User: What is the target, and where does the nanobody sit on it?
Target, possibly one domain of the protein: MEVEKIKLSIRPGAAENSVEGFFGDRIKIRIKARPEKGKANKELIAFISEKTGIPKKDIEIISGKTSNLKEIRVIKNSSASICSMLIACCNVVPDGLVPDKSLKR
Starting nanobody: QVQLVESGGGLAQAGGSLRLSCAASGRTSGIIVMAWFRQPPGKEREFVAAGDWSDGRTYYADSVKGRFTISRDNAKNTVYLQMNSLKPEDTAVYYCAAAKYDDVDPNLVTFYWGQGTQVTVSS

Model: It is UPF0235 protein BWY60_00934, from unclassified Actinomycetota. The site includes the target's N-terminal strand around Lys5, a patch around Phe22, and the Ser79–Ser81 loop leading into a helix that carries Cys83, Ser84, Ile87 and Ala88. All structures and binding outcomes here come from computation, not measurement. Numbering runs sequentially along each chain, with no antibody scheme.

User: The first step changes the binder's isoleucine 32 to phenylalanine and aspartate 52 to arginine. Ile32 grazes target Ser81 and Cys83, and Asp52 hydrogen-bonds to target Ser84. What happens?

Model: This is expected to be a much weaker binder, with no reliable pose. Arginine probably cannot replace a short hydrogen-bond acceptor, though the bulkier phenylalanine may also matter.

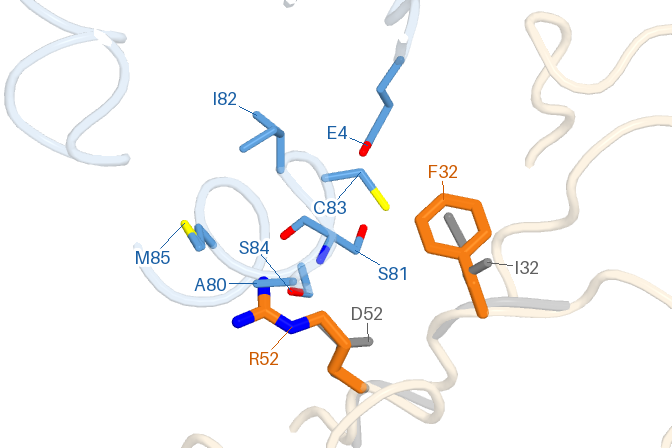
Aspartate 52 to arginine and isoleucine 32 to phenylalanine near target Ser81, Cys83 and Ser84, with old side chains gray, new ones orange and the target blue. The close-ups each come from a single predicted structure, whose polar contacts are dashed; the description keeps to bonds found in a majority of the models.

User: What about alanine 99 to serine with valine 109 to isoleucine? Ala99 brushes target Cys83. Val109 rests on target Glu4, Ile6 and Cys83 and pairs backbones with Lys5.

Model: The pair is predicted to be strongly deleterious. No convincing pose emerges, so the contacts cannot show which mutation is responsible.

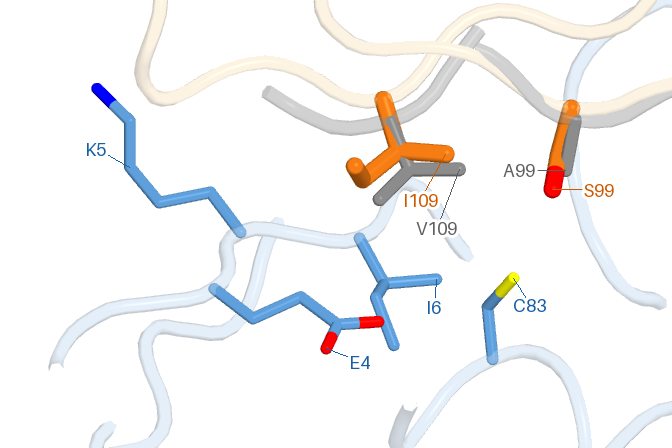
Valine 109 to isoleucine and alanine 99 to serine beside target Glu4, Ile6 and Cys83.

User: And serine 54 to lysine with arginine 57 to tryptophan? Ser54 skims target Ser79–Ser81, while Arg57 has no lasting contact.

Model: That is expected to be a weaker binder. The pose shifts, with Trp57 against target Pro99 and Lys101, and Lys54 just reaching Ser79. The large ring may draw the binder into a poorer position.

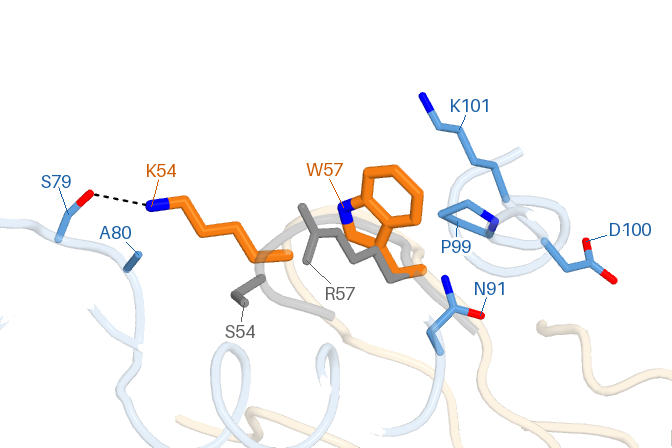
Arginine 57 to tryptophan and serine 54 to lysine with target Ser79, Pro99 and Lys101.

User: Next come aspartate 52 to serine, serine 54 to glycine and tyrosine 59 to arginine. The old residues respectively bond to target Ser84, skim the loop and lean on target Ala88.

Model: Together they are predicted to be highly deleterious, leaving no dependable pose. Losing two helix contacts at once is a plausible cause.

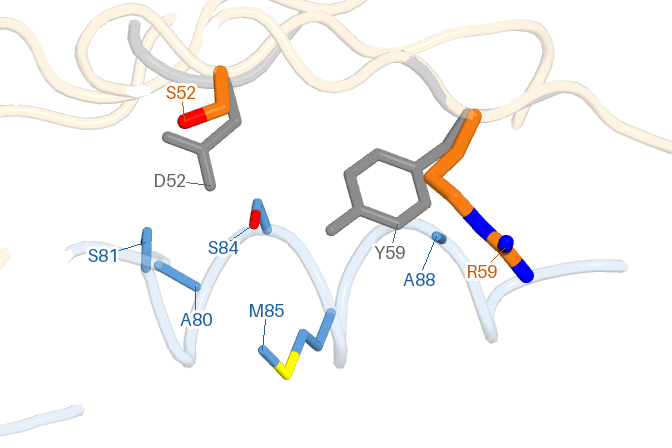
Tyrosine 59 to arginine and aspartate 52 to serine near target Ser84 and Ala88.

User: How does aspartate 105 to glutamate fare? Asp105 forms a salt bridge with target Lys5.

Model: It is predicted to be beneficial and becomes the working design. The salt bridge stays, binder Pro106 gains a backbone hydrogen bond to Lys5, and binder Ile32 settles on target Cys83. The extra methylene probably lets CDR3 sit more comfortably while keeping the charges paired.

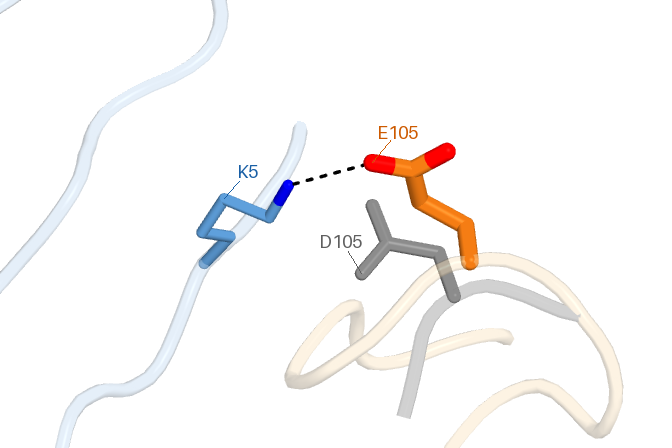
Aspartate 105 to glutamate beside target Lys5.

User: Then asparagine 107 to alanine with leucine 108 to tyrosine? Asn107 lies against target Val3 and Lys5, pairing backbones with the latter. Leu108 covers target Lys5 and Lys7.

Model: The result is expected to be a weaker binder. Tyr108 adds a hydrogen bond to target Glu71, but Ala107 loses Val3, and the bonds from binder Glu105 and Pro106 to Lys5 disappear. Those losses apparently outweigh the gain.

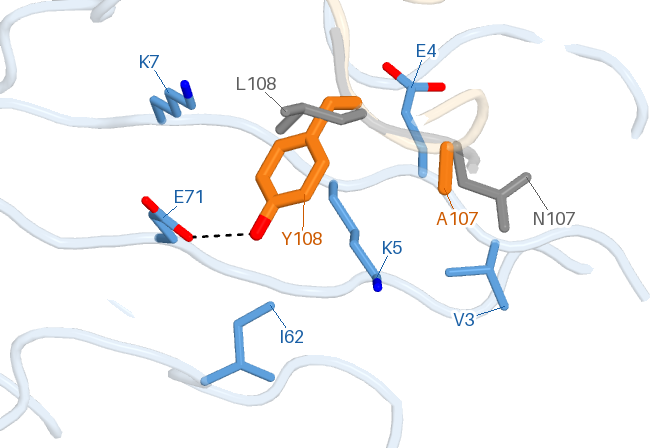
Leucine 108 to tyrosine and asparagine 107 to alanine with target Val3, Lys5, Lys7 and Glu71.

User: Now take aspartate 55 to serine, asparagine 107 to phenylalanine and valine 109 to isoleucine. Asp55 grazes target Ala80, and the other two line the target's first strand.

Model: These are predicted to be beneficial, and all three enter the working design. Ser55 nestles against target Ser79 and Ala80, while Phe107 and Ile109 preserve the backbone pairing with Lys5. Larger nonpolar side chains may cover the strand better, though this step isolates none of the mutations. Since Ile109 is tolerated here, the earlier loss of the pose may reflect Ser99 or that combination.

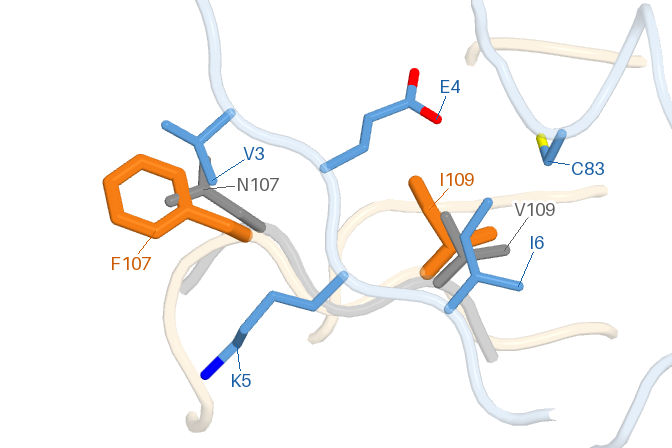
Valine 109 to isoleucine and asparagine 107 to phenylalanine along target Val3–Ile6 and Cys83.

User: What of aspartate 52 to arginine with tyrosine 59 to threonine? Asp52 now bonds to target Ser84 and the Ser81 backbone, and Tyr59 still meets Ala88.

Model: This is expected to be a far weaker binder, without a trustworthy pose. Every variant replacing Asp52 behaves this way, which suggests its hydrogen bonds matter, although it never changes alone.

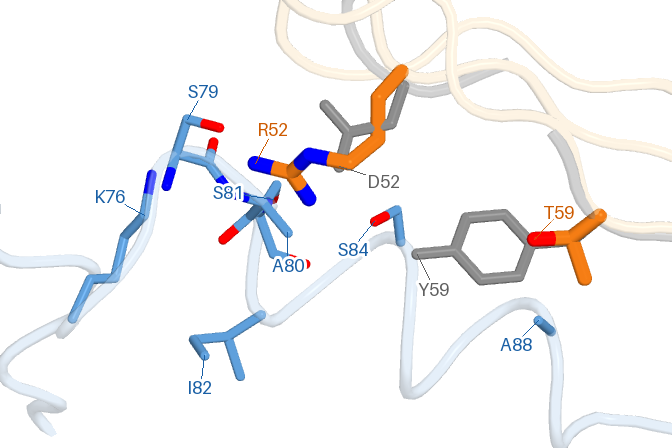
Aspartate 52 to arginine and tyrosine 59 to threonine near target Ser81, Ser84 and Ala88.

User: Consider isoleucine 32 to valine, tyrosine 101 to arginine and leucine 108 to alanine. Ile32 has only glancing contacts, Tyr101 rests on target Glu4, and Leu108 spans target Lys5 and Lys7.

Model: The set is predicted to be severely deleterious. Val32 only brushes target Ser81, Arg101 finds no stable partner, and Ala108 hardly reaches Lys5. Stripping cover from the strand is the likely cost.

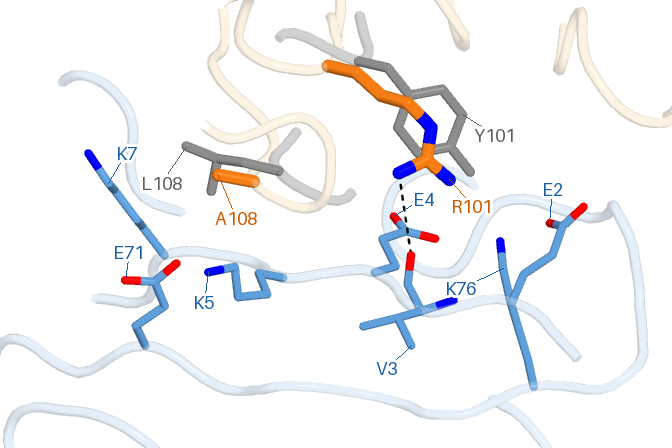
Leucine 108 to alanine and tyrosine 101 to arginine with target Glu4, Lys5 and Lys7.

User: And valine 33 to proline, tyrosine 101 to leucine and glutamate 105 to aspartate? The old residues meet target Ser84, Glu4 and Lys5, respectively.

Model: That is expected to be a much weaker binder, and no credible pose forms. Proline may distort the backbone facing the helix, and Asp105 undoes an earlier gain, but their shares are unknown.

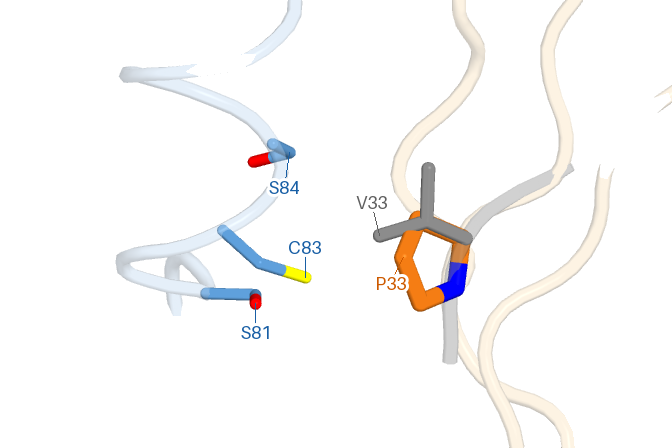
Valine 33 to proline near target Ser81, Cys83 and Ser84.

User: How about serine 54 to glutamine, tyrosine 101 to lysine and phenylalanine 107 to tyrosine? Ser54 grazes target Ser79, Tyr101 sits on Glu4, and Phe107 lies over Val3 and Lys5.

Model: The change is predicted to be neutral, so the working design stands. Gln54 hydrogen-bonds to target Ser79 and Ser81, Tyr107 keeps the ring's contacts, and Lys101 loses Glu4. Gains at the loop may offset that loss.

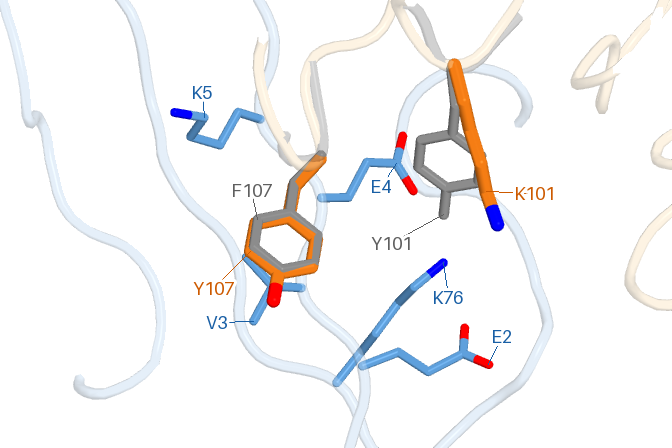
Phenylalanine 107 to tyrosine and tyrosine 101 to lysine along target Val3, Glu4 and Lys5.

User: The next step is serine 54 to glycine with threonine 110 to lysine. Ser54 just reaches target Ser79, and Thr110 has no regular partner.

Model: This is expected to be a stronger binder, and both mutations join the working design. Gly54 still skims Ser79, and Lys110 brushes target Asp25. Glycine's flexibility or a loose charge attraction might help, but the contacts do not really explain the gain.

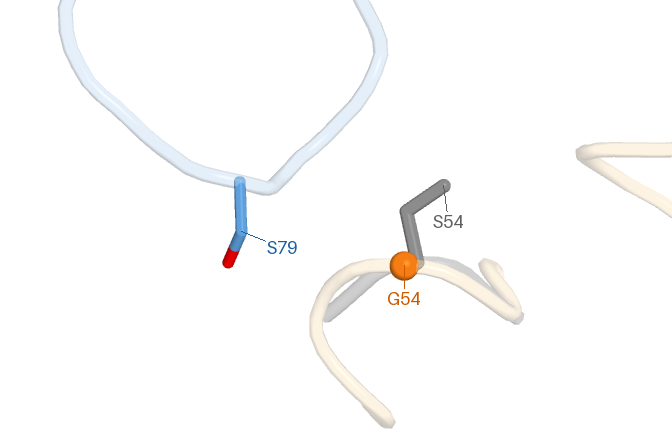
Serine 54 to glycine beside target Ser79.

User: What does serine 55 to aspartate do? Ser55 sits against target Ser79 and Ala80.

Model: The reversion is predicted to be deleterious. Asp55 keeps only Ala80, and farther away binder Tyr101 loses its hydrogen bond to target Glu4. This lone mutation supports serine here, perhaps because a small, uncharged group fits the loop more easily.

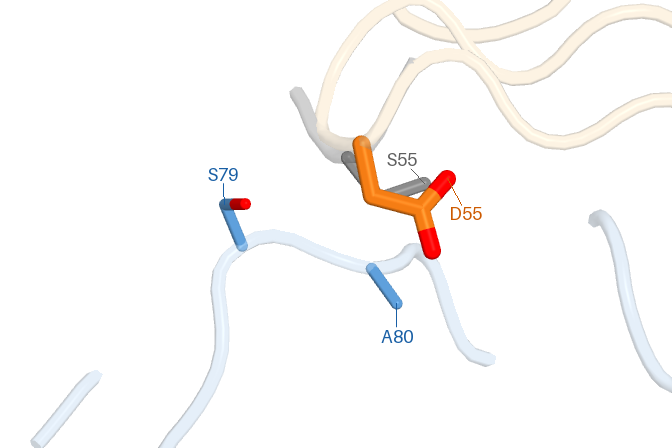
Serine 55 to aspartate beside target Ser79 and Ala80.

User: And serine 55 to isoleucine with tyrosine 101 to asparagine? Ser55 holds those same loop contacts, while Tyr101 touches target Met1 and bonds to Glu4.

Model: That is expected to be a far weaker binder. Ile55 retains both loop contacts, but Asn101 engages nothing consistently, and binder Val33 and Phe111 slip off target Cys83 and Ile6, respectively. Losing the tyrosine may contribute, as may isoleucine's bulk.

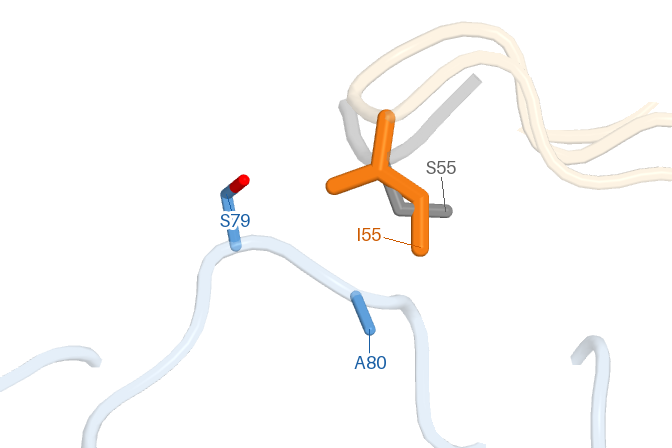
Serine 55 to isoleucine beside target Ser79 and Ala80.

User: What about arginine 57 to serine? Arg57 only brushes target Ala80.

Model: It is predicted to be neutral and is not carried forward. Ser57 makes no lasting contact, so the arginine probably adds little.

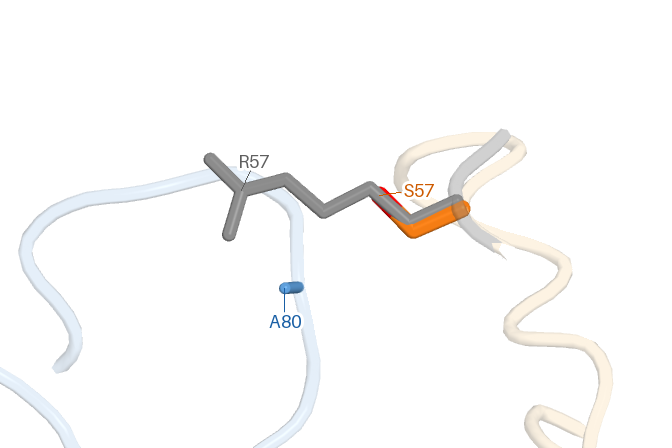
Arginine 57 to serine near target Ala80.

User: Then phenylalanine 107 to isoleucine with leucine 108 to phenylalanine? Phe107 now covers target Met1, Val3, Glu4 and Lys5, with a backbone bond to Lys5. Leu108 spans Lys5 and Lys7.

Model: The pair is predicted to be strongly deleterious. The pose moves, Ile107 keeps Lys5 but loses the backbone bond, and Phe108 touches only Lys7. Moving the ring along by one position seems to disrupt the strand pairing.

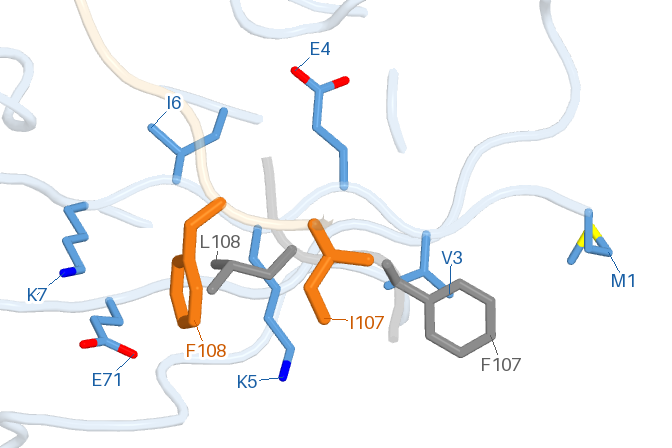
Phenylalanine 107 to isoleucine and leucine 108 to phenylalanine along target Met1–Lys7.

User: Which design comes out best overall?

Model: It is the working design carrying Gly54, Ser55, Glu105, Phe107, Ile109 and Lys110. It is expected to be a much stronger binder than the start, and its interface is confidently predicted.
Sequence: QVQLVESGGGLAQAGGSLRLSCAASGRTSGIIVMAWFRQPPGKEREFVAAGDWGSGRTYYADSVKGRFTISRDNAKNTVYLQMNSLKPEDTAVYYCAAAKYDDVEPFLIKFYWGQGTQVTVSS

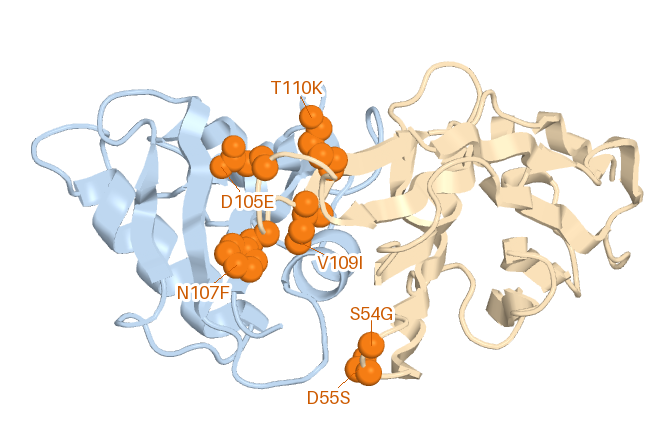
The final complex, with the target pale blue, the binder pale orange and side chains that differ from the start as orange spheres.

User: So what does this target want from a binder?

Model: The predictions favor a CDR3 that pairs its backbone with target Lys5 through binder positions 107 and 109, with glutamate at 105 supplying the salt bridge. Around it they favor aromatic rings at 101 and 107, leucine at 108 and a branched nonpolar residue at 109, although these preferences come from combined mutations.

At the target's helix and loop, the favored binder keeps Val33, the hydrogen-bonding Asp52, a small neutral Ser55 and the ring of Tyr59. Binder Phe37, Phe47, Phe111 and Trp113, never varied, cover the hydrophobic surface around target Phe22 and Ile87.

The predictions argue against aspartate at 55 and, less directly, against replacing Asp52, putting a ring or alanine at 108, or gaining a peripheral contact at the expense of the hold on target Lys5.